Fitting a two-helix minibinder to GSK3B-interacting protein

How does a small protein hold on to a surface that is partly greasy and partly polar? Hydrocarbon side chains reward close packing away from water, while amides and charges need partners to replace the water they lose. We meet both demands on a mostly helical site of GSK3B-interacting protein from Cecidomyiini, whose sequence here may be just one domain. All structures and outcomes are computed, so any effect on binding is a prediction that no experiment has checked.

The target sequence: MSAIQNPNNGCDAINWPDEANAVINDIKSHVRQLFISTILPPTDLDIYLNCETLESKKCTIRLSNDGFQIVSNSFDKIEDLNGYPYETPYALLNELSPAYINSFGNELTNALFNLQRNEE

The starting binder: SIEEKEAMIEKLKEDKAIIEEMMKEREEKGENDEKKIEELKDLYEKAQIHLKSLEAQLARKEQ

Folding the sequences together gives this model.
Amino acid sequence: MSAIQNPNNGCDAINWPDEANAVINDIKSHVRQLFISTILPPTDLDIYLNCETLESKKCTIRLSNDGFQIVSNSFDKIEDLNGYPYETPYALLNELSPAYINSFGNELTNALFNLQRNEE
Amino acid sequence: SIEEKEAMIEKLKEDKAIIEEMMKEREEKGENDEKKIEELKDLYEKAQIHLKSLEAQLARKEQ
Repeated sequence: MSAIQNPNNGCDAINWPDEANAVINDIKSHVRQLFISTILPPTDLDIYLNCETLESKKCTIRLSNDGFQIVSNSFDKIEDLNGYPYETPYALLNELSPAYINSFGNELTNALFNLQRNEE
Repeated sequence: SIEEKEAMIEKLKEDKAIIEEMMKEREEKGENDEKKIEELKDLYEKAQIHLKSLEAQLARKEQ
């Protein structure tokens, strides 16, 4: 919980690699690959992630203050910067990957089931 | 597919209801295991985020 909204505009100095790594750690089990692009360098404003879904679809994702934006249908490329920016990586993957939807939903239901069983 | 998204929406709604019931029951019993309550809140938040995302996507496809 950060009480920080925009007060430390050292937020202009957001560590985008750290943000990207947090996203990767959160969802990597629900995709085939998710990693920071070594071809498209990060800037003060953004970072690029290469994603391969469970369906083997590939894309490059731009992570910035605008959110998560698909910028191409391949790794390490920027082809379209006018695409819709999703607020979360979950929203992006819910649109892109039906298998992600099932993988996440099953994990959530299993975690809930385990919590219910521990009451007995 | 639209059917797959609708099925997951129903599943997430059911999971949210179960989580809400479990949280309410624990609070009524005075079981304040902060770790388990935090886990339930995390699952609820994840379910809510995904539910809203799927519902928004379905609404946009109707346009």

The binder has 63 residues, and every residue we meet numbered 84 or higher belongs to the target. The binder's first helix runs along the target from Ile101 to Glu119, and its second returns from Leu115 toward Tyr90. Each step changes the template, the best design so far, and is compared with it.

We begin with p.Lys11Arg and p.Gln57Thr, which rank about the same as the template and are set aside. In the first helix, Arg11 keeps lysine's hydrogen bond to the target's Asn106 and adds bonds to Thr109 and the Gly105 backbone. In the second, the shorter Thr57 gives up glutamine's bond to the Ala91 backbone and only grazes Glu95, which also loses its salt bridge with the binder's Lys5. Gains and losses may cancel.

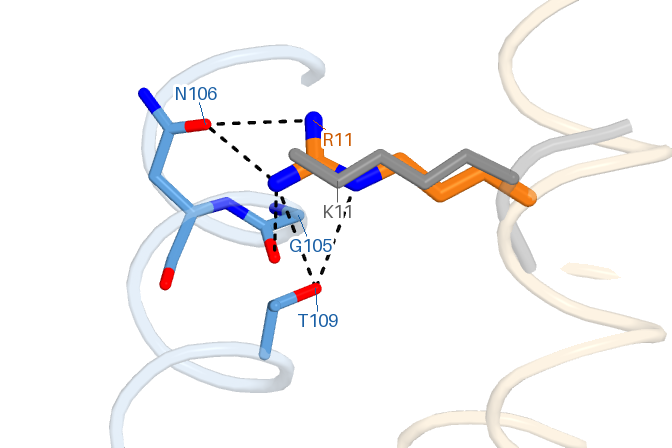
The change p.Lys11Arg near Gly105, Asn106 and Thr109, with the old side chain gray, the new one orange and target residues blue. The close-ups each come from a single predicted structure, whose polar contacts are dashed; only those that persist from model to model count as bonds in the text.

Next come p.Glu4Leu and p.His50Phe, and the design ranks better. Glu4 hardly reaches the target's Pro98, whereas leucine lies against both Pro98 and Ile101. On the second helix, His50 packs against Tyr90, Tyr100 and Phe104 and hydrogen-bonds to Tyr100. Phenylalanine forfeits that bond and settles among Asn94, Ile101, Phe104 and Leu108. Both changes put hydrocarbon against largely nonpolar surface, a plausible source of the gain, though we cannot divide the credit. This becomes the template.

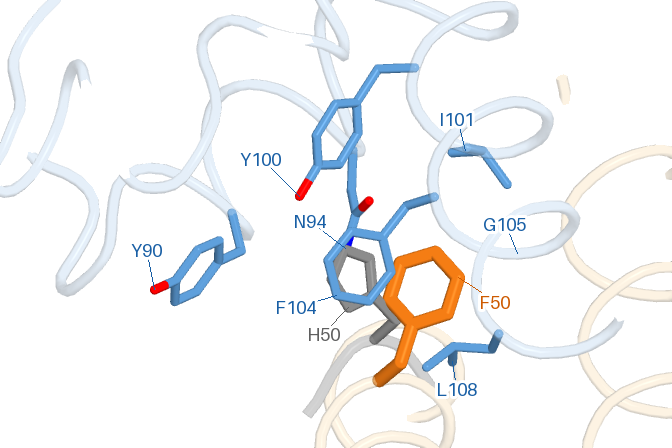
The change p.His50Phe amid the target's Tyr90, Asn94, Tyr100, Ile101, Phe104 and Leu108.

With p.Ala47Leu and p.Ile49Phe, both in the second helix, the design ranks better. Alanine's methyl group scarcely reaches the target's Leu108, but leucine is long enough to pack there. Ile49 has no lasting contact in this template, while Phe49 rests against Tyr90. Each larger side chain appears to cover nonpolar surface that lies within reach, and both are carried forward.

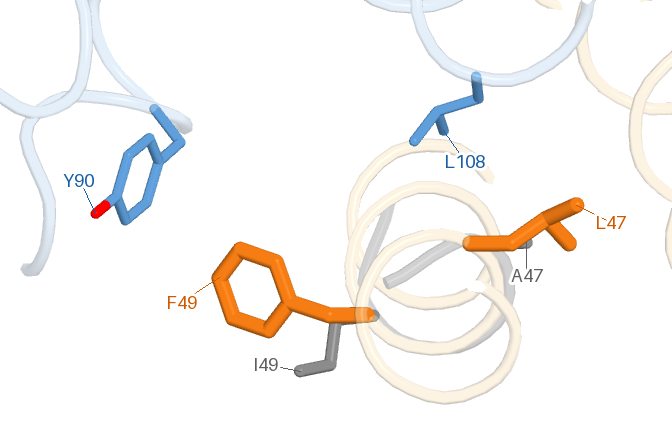
The changes p.Ala47Leu and p.Ile49Phe beside the target's Leu108 and Tyr90.

The combination of p.Met8Lys, p.Leu40Ile and p.Phe50Ile ranks far worse. In the template, Met8 covers the target's Ile101 and Gly105, Leu40 meets Leu115, and Phe50 sits among Ile101, Phe104, Gly105 and Leu108. The variant cannot be placed reliably on the target, so there are no new contacts to read. A charge on a greasy patch and the loss of the ring are both reasonable suspects. We keep the template.

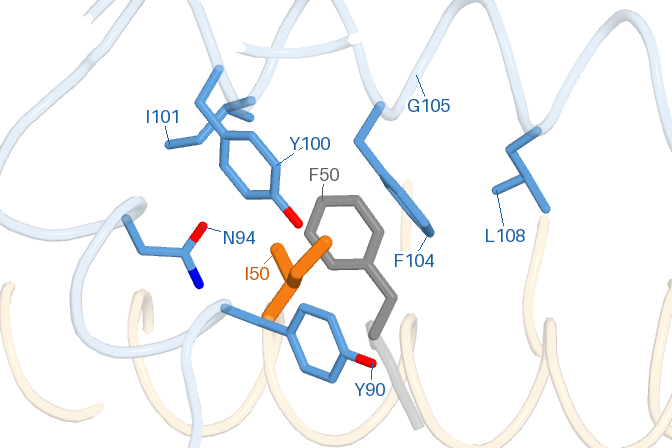
The change p.Phe50Ile, with target residues including Tyr100, Ile101, Phe104 and Leu108.

Now take p.Lys36Met, p.Lys46Leu and p.Phe50Trp, which rank far worse and are dropped. Met36 touches the target's Leu115 and Asn118 but cannot make lysine's hydrogen bond to the Leu115 backbone. Leu46 packs against Leu108, as lysine does. Trp50 keeps Phe104 and Leu108 and reaches Tyr100, but leaves Ile101 and Gly105. Elsewhere, the binder's Ser53 loses Asn94, Leu54 loses Ile101 and Arg26 loses its salt bridge with Glu119. Such scattered losses suggest that the bulkier ring may shift the binder.

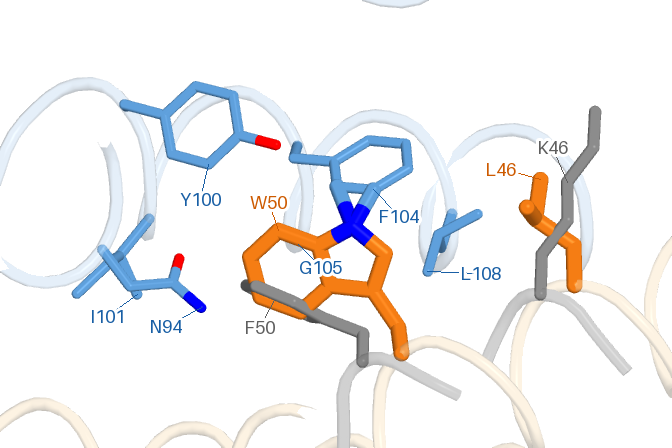
The changes p.Phe50Trp and p.Lys46Leu near the target's Tyr100, Ile101, Phe104 and Leu108.

Pairing p.Phe50Met with p.Gln57Leu gives a design that ranks worse, so the template stays. Flexible methionine retains the target's Ile101 and Phe104 but not Gly105 or Leu108. Leu57 lies against polar Asn94 and Glu95 and cannot replace glutamine's hydrogen bond to the Ala91 backbone. The binder's Phe49 also slips off Tyr90, and Leu40 off Leu115. Nonpolar character alone seems insufficient, although either change could be responsible.

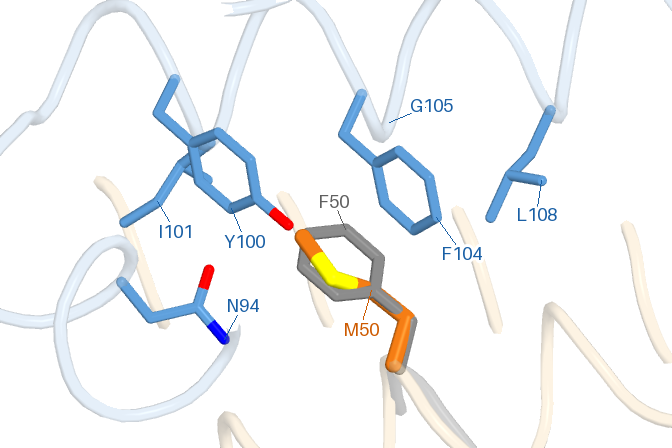
The change p.Phe50Met beside the target's Ile101, Phe104, Gly105 and Leu108.

The step with p.Lys11Tyr and p.Leu43Ile ranks worse and is discarded. Tyr11 still lies against the target's Thr109 but loses the hydrogen bond to Asn106. Leu43, midway along the second helix, contacts Leu108, Ala111 and Leu112, whereas isoleucine keeps Ala111 and trades the others for Leu115. These isomers branch at different carbons, and leucine's shape may suit this spot more closely.

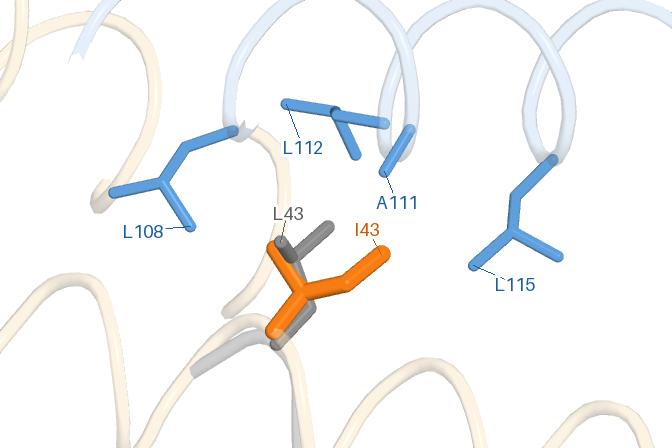
The change p.Leu43Ile among the target's Leu108, Ala111, Leu112 and Leu115.

When we introduce p.Lys36Arg and p.Gln57Thr, the design ranks better. Near the start of the second helix, Arg36 preserves the hydrogen bond to the target's Leu115 backbone, adds one to the Asn118 backbone and forms a salt bridge with Glu119. Its broad guanidinium group can serve several partners at once. Thr57 exchanges the Ala91 backbone bond for a bond to Asn94, which it does not make in the opening step. The binder's Lys5 also moves from Glu95 to the Asn94 backbone. Richer polar pairing probably helps, and both changes enter the template.

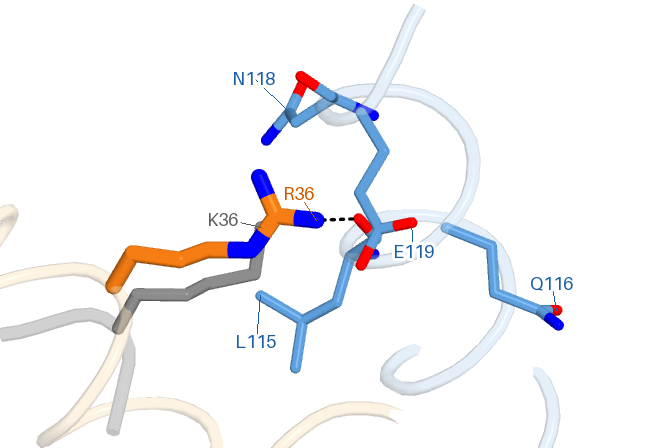
The change p.Lys36Arg near the target's Leu115, Gln116, Asn118 and Glu119.

For p.Ile19Val with p.Arg60Phe, the ranking is essentially unchanged. Valine, a carbon shorter, only brushes the target's Leu112, where isoleucine packs. Near the binder's C-terminus, Arg60 lies against the loop residues Tyr84 and Tyr86, while phenylalanine keeps only Tyr84. These losses seem tolerable, but the template is retained.

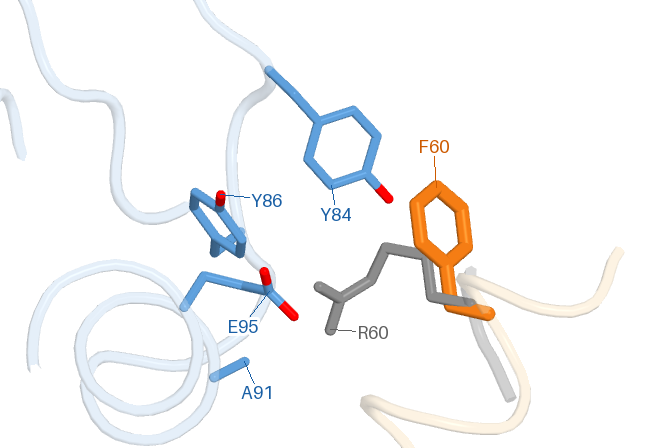
The change p.Arg60Phe near the target's Tyr84, Tyr86, Ala91 and Glu95.

Together, p.Phe50Asn and p.Ser53Leu rank far worse and go no further. Asn50 hydrogen-bonds to the target's Tyr100, as the original histidine does, but loses Leu108 and puts an amide into nonpolar surroundings. Leu53 packs against Tyr90 and Ala91 at the cost of serine's hydrogen bonds to Asn94. The binder's Leu4 also leaves Pro98 and Ile101. The pair plausibly mismatches the surface both ways, polar against greasy and greasy against polar.

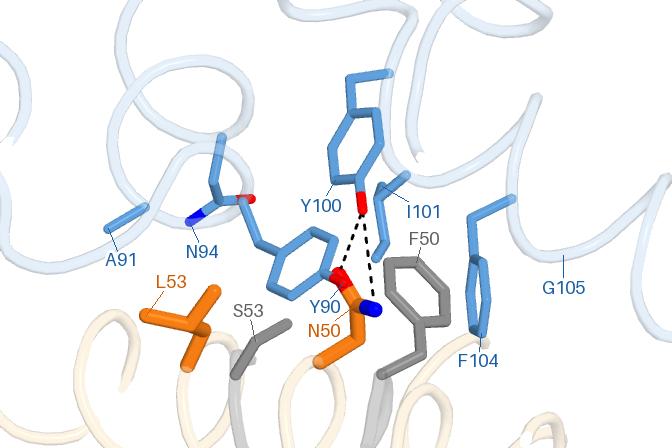
The changes p.Phe50Asn and p.Ser53Leu near the target's Tyr90, Asn94, Tyr100, Ile101 and Phe104.

We turn to p.Lys5Leu, p.Lys11Arg and p.Leu51Lys, a set that ranks better and becomes the template. Arg11 maintains the hydrogen bonds to the target's Asn106 and Thr109 and adds the Gly105 backbone, while the binder's Ile18 gains contact with Gln116. Leu5 gives up lysine's bond to the Asn94 backbone and hardly meets Ile101. Position 51 has no persistent target contact with either residue, so lysine may simply suit its surroundings. Since Arg11 also appears in the neutral opening step, the contacts explain this gain only in part.

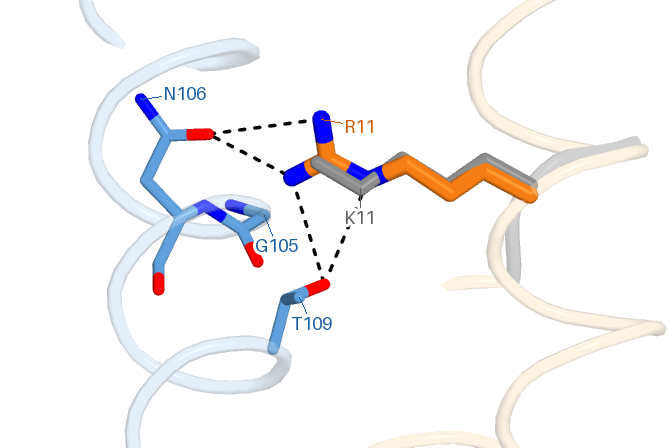
The change p.Lys11Arg beside the target's Gly105, Asn106 and Thr109.

With p.Glu39Asp and p.Leu54Met, the design ranks worse, and neither is kept. Glu39 lies against the target's Leu115, but aspartate, shorter by a methylene, nearly loses touch. Leu54 packs against Ile101, while methionine only skims Ile101 and Asn94. Both changes look conservative, yet each loosens a contact along the second helix, which may explain the decline.

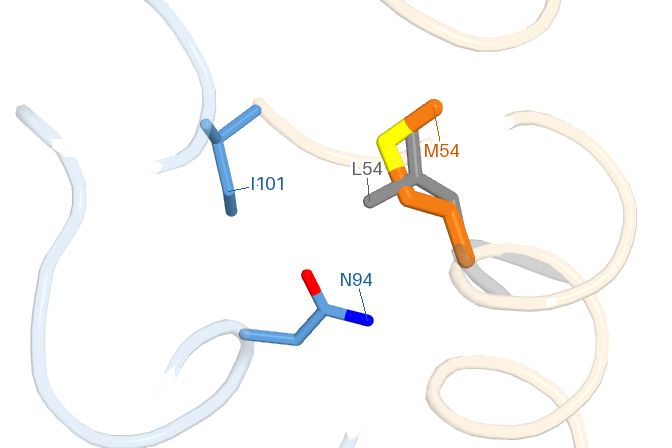
The change p.Leu54Met near the target's Asn94 and Ile101.

The changes p.Ile19Trp, p.Phe49Trp and p.Arg60Lys rank far worse, leaving the template in place. Trp19 meets the target's Leu112 just as isoleucine does, with no new partner for its bulk. Trp49 abandons Tyr90 and merely brushes Thr88. In this template Arg60 packs against Tyr84 and forms a salt bridge with Glu95, and lysine sustains neither despite carrying the same charge. Losing both tyrosine contacts probably loosens this end of the interface.

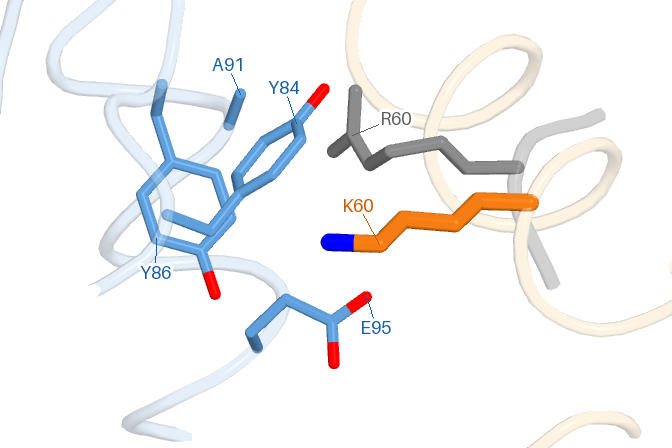
The change p.Arg60Lys near the target's Tyr84, Tyr86, Ala91 and Glu95.

Two first-helix changes, p.Met8Phe and p.Arg26Met, rank worse and are set aside. Phe8 keeps methionine's contacts with the target's Ile101 and Gly105 and adds Asn102. However, the binder's Leu4 loses Ile101 and Arg11 loses the Gly105 backbone, perhaps because the rigid ring crowds its neighbors. Met26 gives up the salt bridge with Glu119 and finds no replacement.

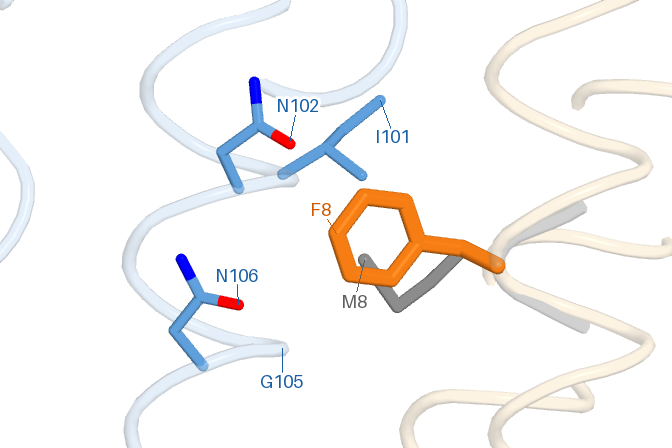
The change p.Met8Phe beside the target's Ile101, Asn102, Gly105 and Asn106.

Combining p.Leu12Met, p.Glu39Gln and p.Lys61Ala makes no clear difference to the ranking, so the template stands. Leu12 barely reaches the target's Leu108, and methionine instead rests on Gly105, while the binder's Arg11 loses its backbone bond there. Gln39 packs against Leu115 as glutamate does, suggesting that length matters more than charge for that contact. Ala61 sheds a salt bridge with Glu95, a loss that is either small or offset.

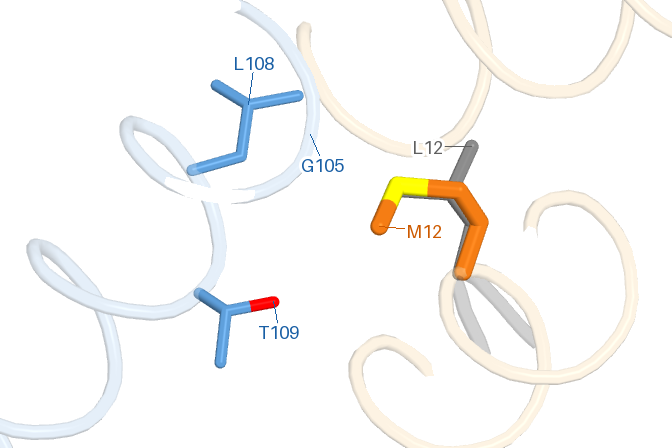
The change p.Leu12Met near the target's Gly105, Leu108 and Thr109.

A design carrying p.Met8Phe, p.Ile18Met and p.Arg36Trp ranks far worse and is not adopted. Phe8 again adds the target's Asn102 to Ile101 and Gly105. Met18 keeps Leu112 but loses Gln116. Trp36 hydrogen-bonds to the Leu115 backbone and lies against Glu119, giving up arginine's packing against Leu115 and Asn118 and removing a positive charge near the glutamate. These modest contact differences do not readily explain so large a fall.

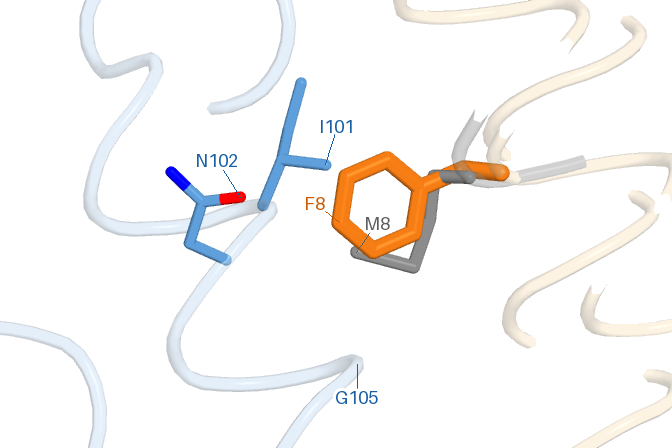
The change p.Met8Phe with the target's Ile101, Asn102 and Gly105.

Then p.Leu4Phe, p.Leu54Met and p.Arg60Gln produce a design that ranks worse. Phe4 adds the target's Asn102 to leucine's contacts with Pro98 and Ile101, and this time Met54 preserves the packing against Ile101. Gln60 loses both Tyr84 and the salt bridge with Glu95. That is the most visible cost, though it is not isolated, and the template stays.

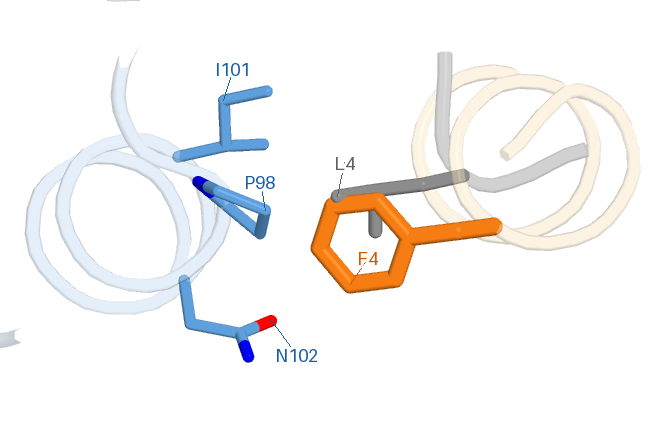
The change p.Leu4Phe beside the target's Pro98, Ile101 and Asn102.

The best design is therefore the template from the eleventh step. It carries p.Glu4Leu, p.Lys5Leu, p.Lys11Arg, p.Lys36Arg, p.Ala47Leu, p.Ile49Phe, p.His50Phe, p.Leu51Lys and p.Gln57Thr. It ranks far better than the starting binder, and its interface is predicted with confidence.

Its sequence: SIELLEAMIERLKEDKAIIEEMMKEREEKGENDEKRIEELKDLYEKLQFFKKSLEATLARKEQ

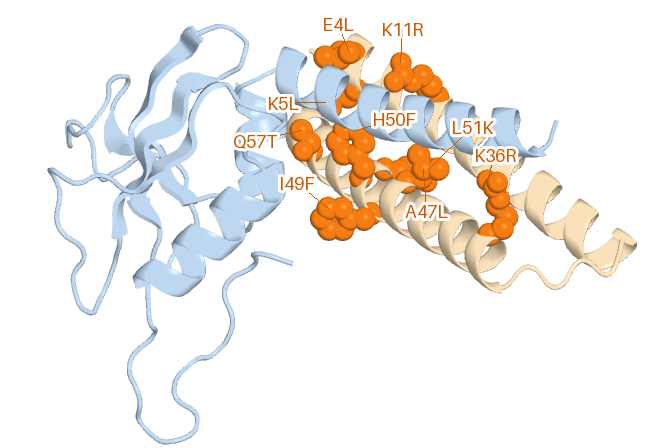
The final complex, with the target pale blue, the binder pale orange and side chains that differ from the start as orange spheres.

So what does this target want? The predictions favor a fitted nonpolar core, with the binder's Phe50 against the target's Ile101, Phe104, Gly105 and Leu108. Around it they favor leucines at binder positions 4, 43, 47 and 54, flexible Met8 over Gly105, and Phe49 against Tyr90. The binder's Ile18, Ile19 and Met22 continue the cover over Leu112, Leu115 and Gln116.

At the polar margins, the predictions favor matched partners: Arg11 for the target's Asn106 and Thr109, small hydroxyl-bearing Ser53 and Thr57 for Asn94, Arg26 for Glu119, and Arg60 for Tyr84 and Glu95. Arg36 belongs here too, although the final model retains only its packing against Leu115 and Asn118.

The predictions argue against replacing Phe50 with something smaller, larger or polar, against tryptophan at the positions tried, against a ring or charge at position 8, and against nonpolar replacements at 26, 53 and 57. Every change comes with companions, so these preferences remain inferences, but together they point to matching shape and polarity instead of simply adding bulk.